# Design review: a nanobody against a bacterial head-tail adaptor protein

The starting design is a nanobody that rests its CDR2, CDR3 and nearby framework against strands and a loop of a bacterial head-tail adaptor protein. All complexes described here are models, and the binding outcomes drawn from them are predictions, not measurements.

Target sequence: MPAFSGALDLLFADPNLAQEAWHRDSEGQFTRIRIIMRRNDDVTTFGAARLVSETLRFDVRVSELPAPRPDEQILLGEETFLIQGEPIRDRERLIWTIEAAPA

Starting design: QVQLVESGGGLVQTGDSLRLSCAASGRTFDIVAMGWFRQAPGKERELVAAIEWSNGISYYADFAKGRFTISRDNAKNMLYLRMSSLKPEDTAVYYCAALGRDGTTLSASNFVYWGQGTQVTVSS

Predicted complex (target, then binder):
């Protein structure tokens, strides 16, 4: 196992950085994952308009979620997000970056 | 070791409501979620609904959404499934199941503890 993947596992285990969520695929299967959530930096909005157009980025380990697809769901607590566009894998192919919007 | 016992099944008519109950006993502290599965003759077991044990957040199969409600009573170690607007397609054996800490999906293969099942039959 590469040493980098071990450090990555520690990062995603940190409760201050990562949180539990579920991915639901197009066939309805739920998979438990840990995500690191980031907001888009370029939000120029006033209150309600910001809430309507909000898009988030989720990082998730490829080892937990090998094949995320557009329009699949990320469930975080009682909120549901739809994956927007193709997830992007990092150069090391260890992390997916997924853009998603409230369903 | 956890034991699960379902009750509340029976014969009902299309449009009726029914509530299933599941009593959990034994070493329940390792359970992270509980759920209901169903199996019609000749078909695979399929998830109906699941609920996270600590926080009560619930998840539903598409066919169940809007018609079925999963709930739990942690003090009594009880899991419930209220089914409304029942259809003949809902005819199946319904199973209570529990997911341990090592489970990573809500597929039947990840659930470790299972009840014996209770029959629900919905006539036209």
């Amino acid at each position: 196992m590469p040493a980098f993947s071990g450090a990555l596992d520690l990062l995603f285990a940190d409760p201050n950085l990562a949180q539990e969520a579920w991915h639901r695929d197009s066939e309805g299967q739920f998979t438990r994952i840990r995500i690191i959530m980031r907001r888009n930096d370029d939000v120029t909005t006033f209150g309600a308009a910001r809430l309507v157009s909000e898009t988030l980025r989720f990082d998730v380990r490829v080892s937990e979620l090998p094949a995320p697809r557009p329009d699949e769901q990320i469930l975080l607590g009682e909120e549901t997000f739809l994956i927007q566009g193709e997830p992007i894998r990092d150069r090391e192919r260890l992390i997916w970056t997924i853009e998603a919007a409230p369903a | 070791q956890v034991q699960l016992v379902e009750s509340g099944g029976g014969l009902v008519q299309t449009g009726d409501s029914l509530r299933l109950s599941c009593a959990a006993s034994g070493r329940t502290f390792d359970i992270v979620a509980m759920g209901w599965f169903r199996q019609a003759p000749g078909k695979e077991r399929e998830l109906v609904a699941a609920i996270e044990w600590s926080n009560g957040i619930s998840y539903y199969a598409d066919f169940a959404k809007g018609r079925f409600t999963i709930s739990r009573d942690n003090a009594k170690n009880m899991l419930y499934l209220r089914m409304s607007s029942l259809k003949p397609e809902d005819t199946a054996v319904y199973y209570c199941a529990a997911l341990g800490r090592d489970g990573t999906t809500l597929s039947a293969s990840n659930f470790v503890y299972w009840g014996q099942g209770t029959q629900v039959t919905v006539s036209s």

Numbering runs sequentially along each chain, without an antibody scheme. In the binder's CDR3, Leu106 and Thr104 pair their backbones with target Phe30 and Arg32, respectively. Binder Leu106 and Tyr59 both lie against target Trp22 and Phe30, and binder Glu52 hydrogen-bonds to that tryptophan. In the framework, Leu47 touches target Phe30, while Asp62 forms a salt bridge with target Arg24, close to the like charge of binder Lys65.

## 1. L106Y

Swapping in L106Y is predicted to leave the nanobody a much weaker binder. The leucine sits against target Trp22 and Phe30, and with tyrosine the model finds no reliable placement. The larger ring may be hard to accommodate in this background.

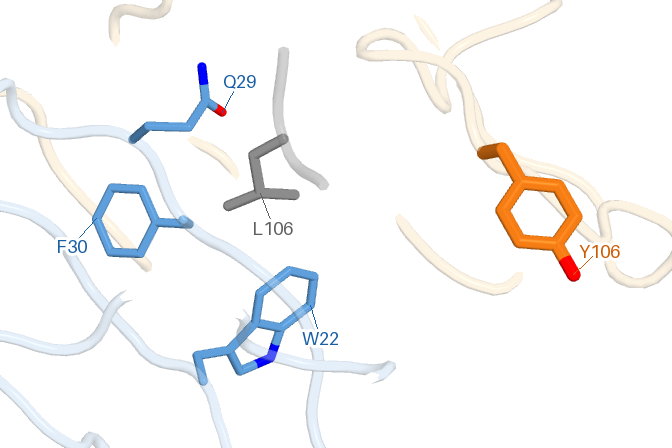
L106Y overlaid on the earlier pose, with the old side chain gray, the new one orange, and target Trp22, Gln29 and Phe30 blue. Each close-up shows one of several predicted models, with close polar atoms joined by dashes; the text follows the consensus of the predictions, so the two can differ.

## 2. T104I/T105L

Judged against the working design, T104I/T105L confers sharply diminished predicted binding. Binder Thr104 pairs with the backbone of target Arg32, while Thr105 only grazes the target. The variant has no dependable pose, so two hydrophobic replacements may disturb how this stretch of CDR3 meets the strand.

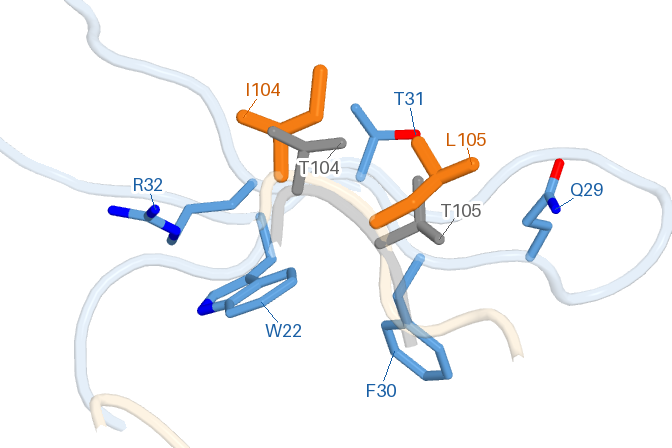
T104I/T105L beside target Trp22 and Gln29 through Arg32.

## 3. I57P/L106D

With I57P/L106D, the nanobody ends up binding far worse in the model, without a settled pose. Proline could distort CDR2 where Ile57 meets target Gly77, and aspartate brings a charge to the spot where leucine covers the target's aromatic rings. Either could be responsible.

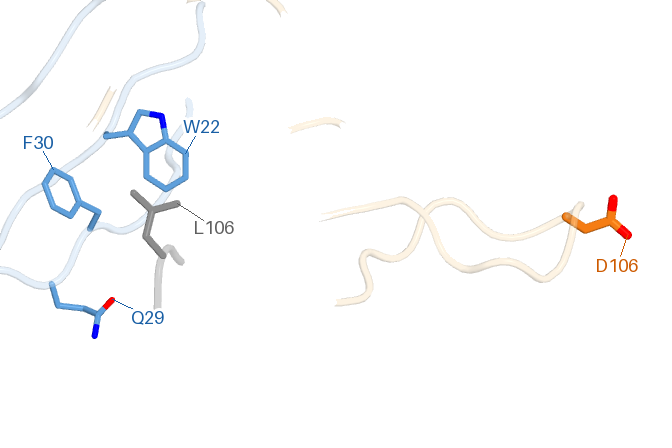
L106D overlaid on the earlier pose, near target Trp22, Gln29 and Phe30.

## 4. R101Y/G103Y

The R101Y/G103Y variant's predicted affinity is far lower than the working design's. Both original CDR3 residues hydrogen-bond to target Arg32 through their backbones, and the variant cannot be placed reliably. Adding two rings and losing a flexible glycine may change the loop's shape.

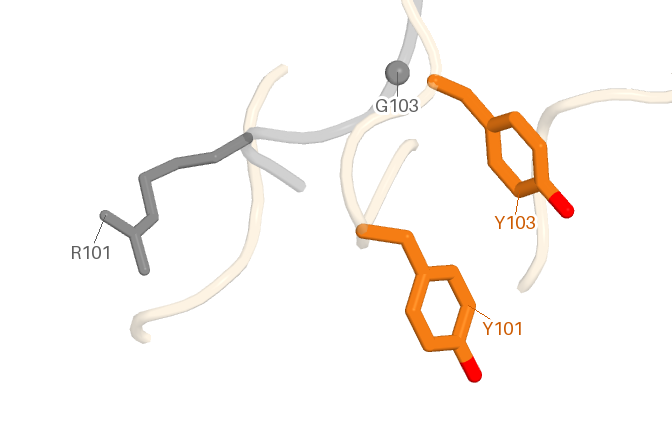
R101Y/G103Y, with no target residue near enough to be drawn.

## 5. Y59R

The computed outcome of Y59R is a large improvement in binding. This CDR2 position gives up its hydrogen bond and packing with target Trp22, keeps Phe30 and Leu75, and gains a hydrogen bond to the target's Gly77 backbone. Binder Val32 also comes against target Arg32. Arginine plausibly suits the site because its long stem covers nonpolar surface while its tip reaches a loop carbonyl. Y59R enters the working design.

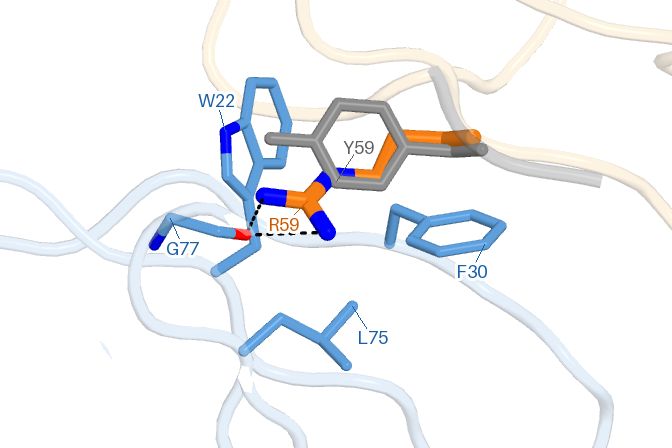
Y59R among target Trp22, Phe30, Leu75 and Gly77.

## 6. R59Y/L106W

Introducing R59Y/L106W is expected to make a much weaker binder. It removes the arginine that bonds to target Gly77 and puts a very bulky ring where leucine meets target Trp22 and Phe30. No credible pose emerges, and the tryptophan's share of the loss is unclear.

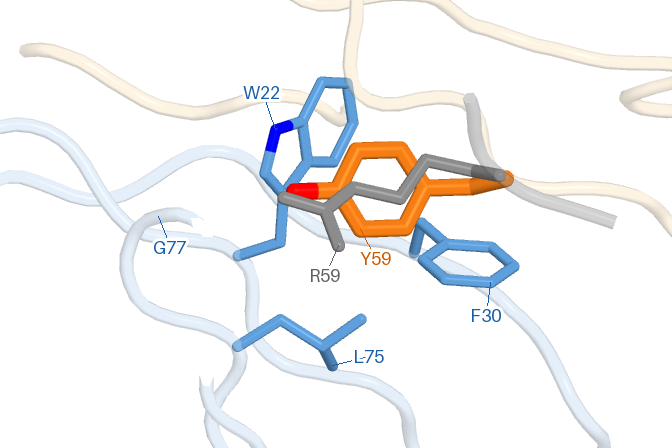
R59Y, from R59Y/L106W, near target Trp22, Phe30, Leu75 and Gly77.

## 7. R59Y/N110E

Relative to the working design, R59Y/N110E greatly diminishes modelled binding. Tyrosine recovers target Trp22 but loses the Gly77 bond, and packing elsewhere on target Arg32, Trp22 and Glu78 falls away. Binder position 110 has no lasting contact in either form, which makes the reversion the likelier cause.

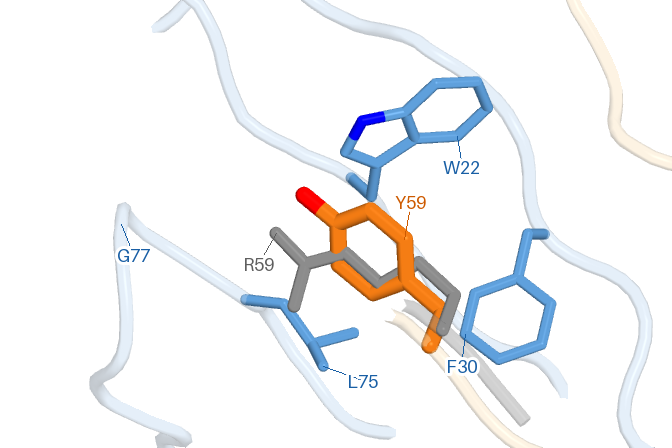
R59Y, from R59Y/N110E, near target Trp22, Phe30, Leu75 and Gly77.

## 8. V32Y/T104R

With V32Y/T104R, the nanobody ends up binding better in the prediction. In CDR1, Tyr32 rests on target Arg32 as valine does. Binder Arg104 keeps the backbone pairing with that residue, adds a hydrogen bond to its backbone and forms a salt bridge with Glu64 in a target helix, though binder Glu52 loses its packing on target Trp22. The charge pair is an appealing explanation, but it is not tested alone. Both mutations are carried forward.

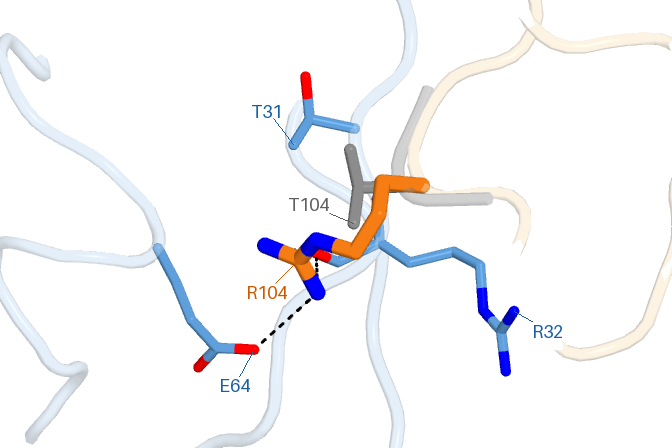
T104R with target Thr31, Arg32 and Glu64.

## 9. T105Y/L106F

The computed affinity of T105Y/L106F is far below the working design's. Binder position 105 still touches target Thr31, position 106 still meets target Trp22 and Phe30, and binder Arg104 even gains a bond to the target's Glu64 backbone. These contacts do not explain the loss.

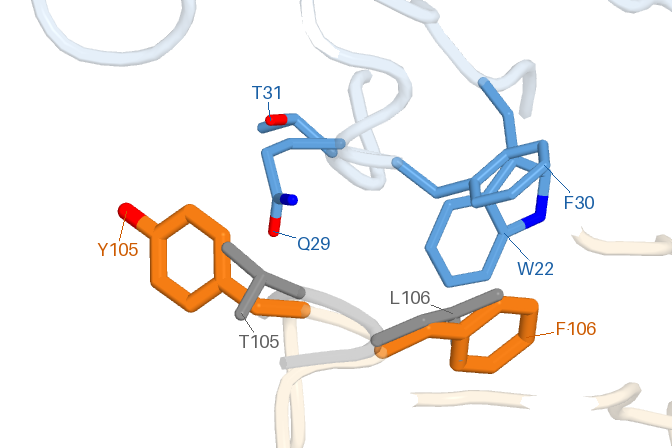
T105Y/L106F against target Trp22, Gln29, Phe30 and Thr31.

## 10. R104E/L106K

The predicted result of R104E/L106K is a large loss of binding, with no trustworthy pose. Glutamate puts a like charge where arginine pairs with target Glu64, and lysine brings a charge to the target's aromatic patch. Both look unfavorable.

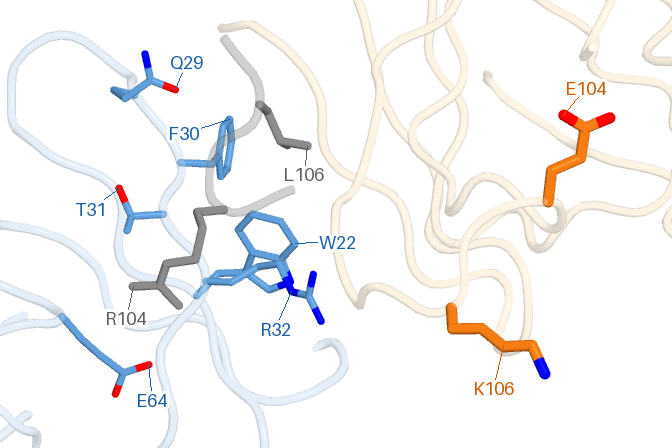
R104E/L106K overlaid on the earlier pose, with target residues including Trp22, Phe30, Arg32 and Glu64.

## 11. T105A/L106S

Swapping in T105A/L106S is predicted to weaken the binder severely, leaving its placement uncertain. The smaller side chains probably cannot replace the packing of threonine on target Thr31 and of leucine on target Trp22 and Phe30.

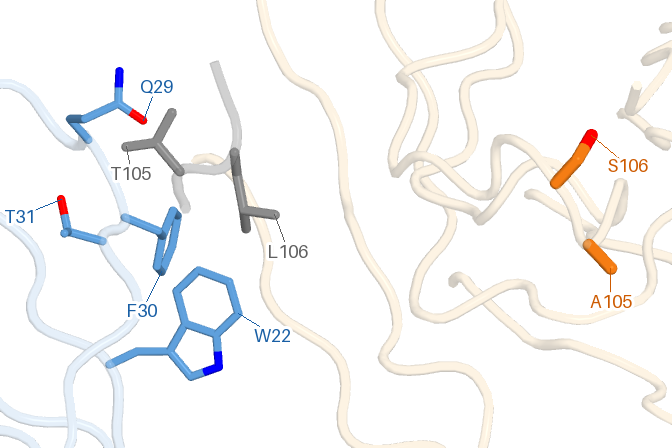
T105A/L106S overlaid on the earlier pose, beside target Trp22, Gln29, Phe30 and Thr31.

## 12. I57H/T105N

Judged against the working design, I57H/T105N confers diminished predicted binding. Binder His57 retains contact with target Gly77 and Glu78, and binder Asn105 with target Thr31. Both mutations remove a beta-branched side chain, but the contacts reveal no cause for the decline.

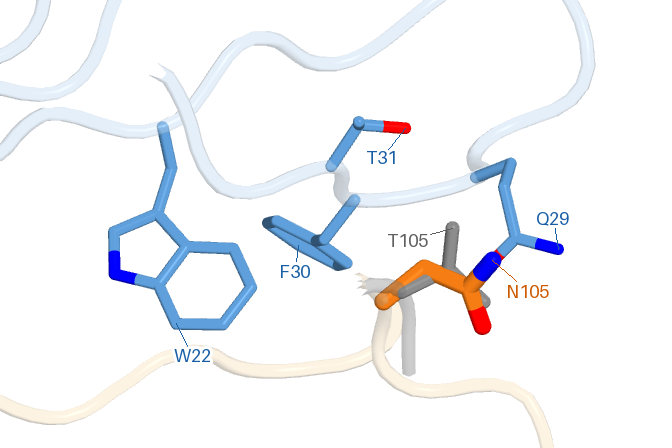
T105N near target Trp22, Gln29, Phe30 and Thr31.

## 13. E52D

As for E52D, the nanobody ends up binding far worse in the model. Glu52 in CDR2 hydrogen-bonds to target Trp22, whereas aspartate hardly reaches it. The charge is unchanged and the side chain is one methylene shorter, so reach appears to be what matters.

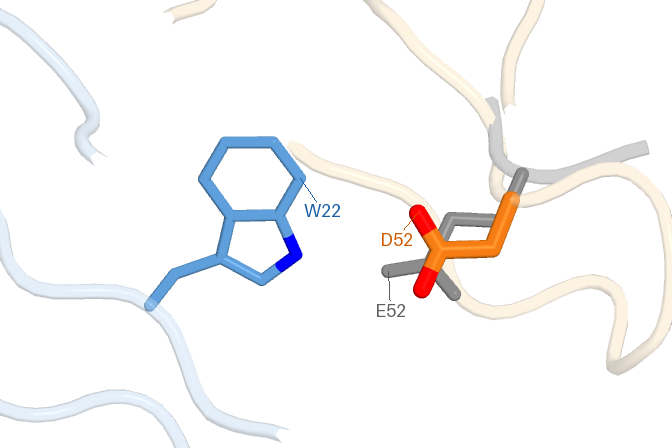
E52D beside target Trp22.

## 14. R59S

The R59S variant's expected affinity is far lower than the working design's. Serine keeps contact with target Phe30 but loses Leu75 and the Gly77 bond. Binder Ile57 also slips off target Glu78, and binder Thr105 off target Thr31, suggesting that the long arginine helps seat both loops.

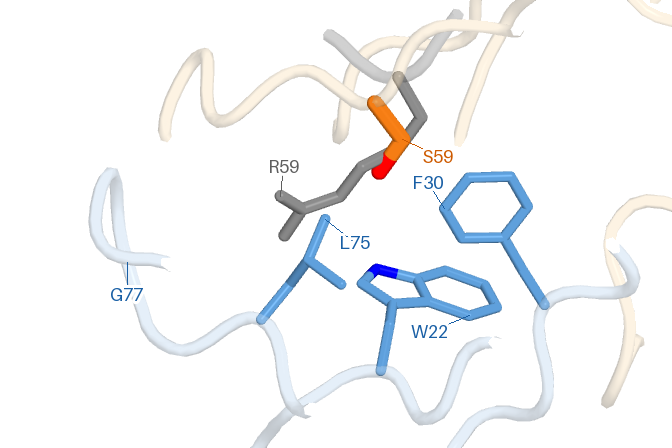
R59S among target Trp22, Phe30, Leu75 and Gly77.

## 15. Y32M/D102R

The modelled outcome of Y32M/D102R is a loss of binding. Binder Met32 keeps target Arg32 and adds Trp22, while binder position 102 goes from brushing target Arg32 to no stable contact. Contacts are gained elsewhere too, so they do not explain the result. Reversing a negative charge near the target's arginine may contribute.

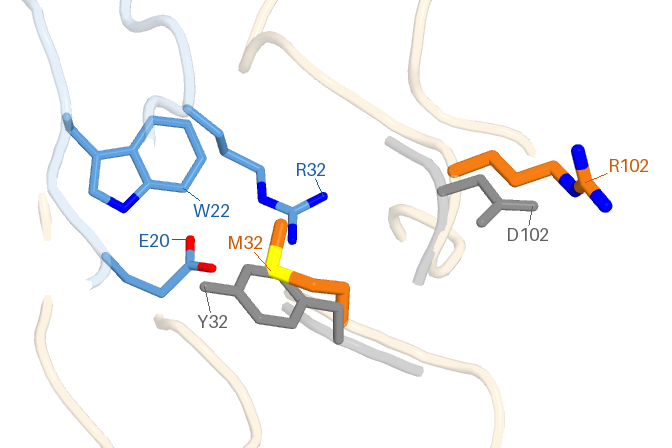
Y32M/D102R with target Glu20, Trp22 and Arg32.

## 16. R59H/L106Y

Introducing R59H/L106Y is predicted to leave an about equally good binder. His59 lies against target Trp22, Phe30 and Leu75 without the Gly77 bond, and binder Ile57 loses target Glu78. Binder Tyr106 preserves the leucine's contacts. A gain at one position may offset a loss at the other. Neither mutation is adopted here.

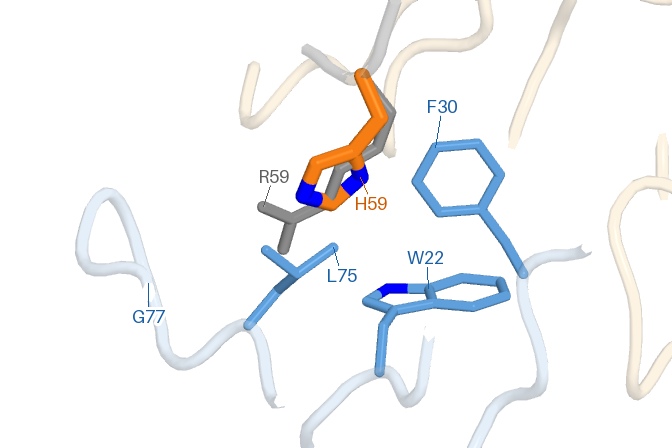
R59H among target Trp22, Phe30, Leu75 and Gly77.

## 17. F29S/L106Y

Compared with the working design, F29S/L106Y confers improved predicted binding. Tyr106 covers target Trp22 and Phe30 with its backbone pairing intact, and binder Glu52 regains packing on the tryptophan. Binder position 29, in CDR1, has no persistent contact before or after, though it could act indirectly.

The contrast with variant 1 suggests that Tyr106 depends on its surroundings: it might compete with binder Tyr59 for the same patch, although other positions differ too. Both mutations join the working design.

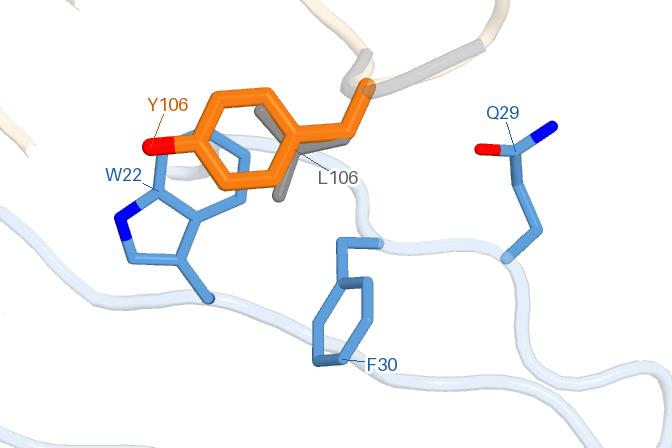
L106Y against target Trp22, Gln29 and Phe30.

## 18. Y32V/Y106L

The Y32V/Y106L variant's computed affinity is lower than the working design's. Both smaller residues keep their target partners, but binder Arg59 loses the packing on target Trp22 that it has in the working design. At least one of the tyrosines therefore seems useful, perhaps by filling the interface more completely.

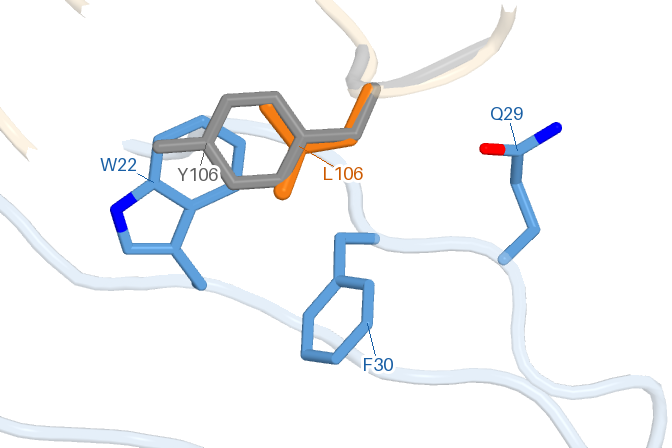
Y106L against target Trp22, Gln29 and Phe30.

## 19. R59S/G103A

The predicted effect of R59S/G103A is a large loss of binding, with no convincing pose. R59S is already costly alone, so it is unknown whether alanine also disturbs the backbone bond from binder Gly103 to target Arg32.

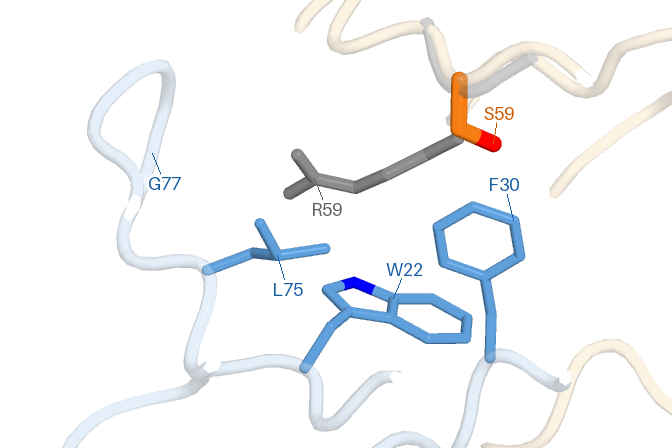
R59S overlaid on the earlier pose, near target Trp22, Phe30, Leu75 and Gly77.

## What this target wants from a binder

The best design is variant 17, which carries F29S/V32Y/Y59R/T104R/L106Y. It is predicted to bind far better than the start, and its interface is modelled with confidence.

Final design: QVQLVESGGGLVQTGDSLRLSCAASGRTSDIYAMGWFRQAPGKERELVAAIEWSNGISRYADFAKGRFTISRDNAKNMLYLRMSSLKPEDTAVYYCAALGRDGRTYSASNFVYWGQGTQVTVSS

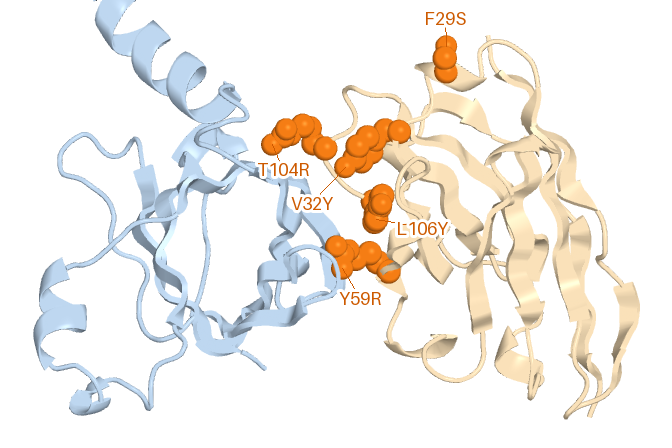
The final complex, with the target pale blue, the binder pale orange and the side chains that differ from the start as orange spheres.

The predictions favor a binder that covers target Trp22 and Phe30 while pairing its CDR3 backbone with the target's Phe30 to Arg32 strand. The clearest evidence, from single mutations, concerns reach in CDR2: arginine at 59 extends to the target's Gly77 backbone, and glutamate at 52 to its Trp22. Shortening them to serine and aspartate, respectively, is costly.

Binder position 106 favors leucine or, in the later background, tyrosine. Binder Arg104 facing target Glu64 and binder Tyr32 against target Arg32 are favored as a pair, while Ser29 in the binder has no separately established benefit.

The predictions argue against charged or small residues at binder position 106, against phenylalanine or tryptophan there, and against replacing binder Ile57, Gly103 or Thr105. These cautions all come from paired mutations, so none can be pinned firmly on one residue.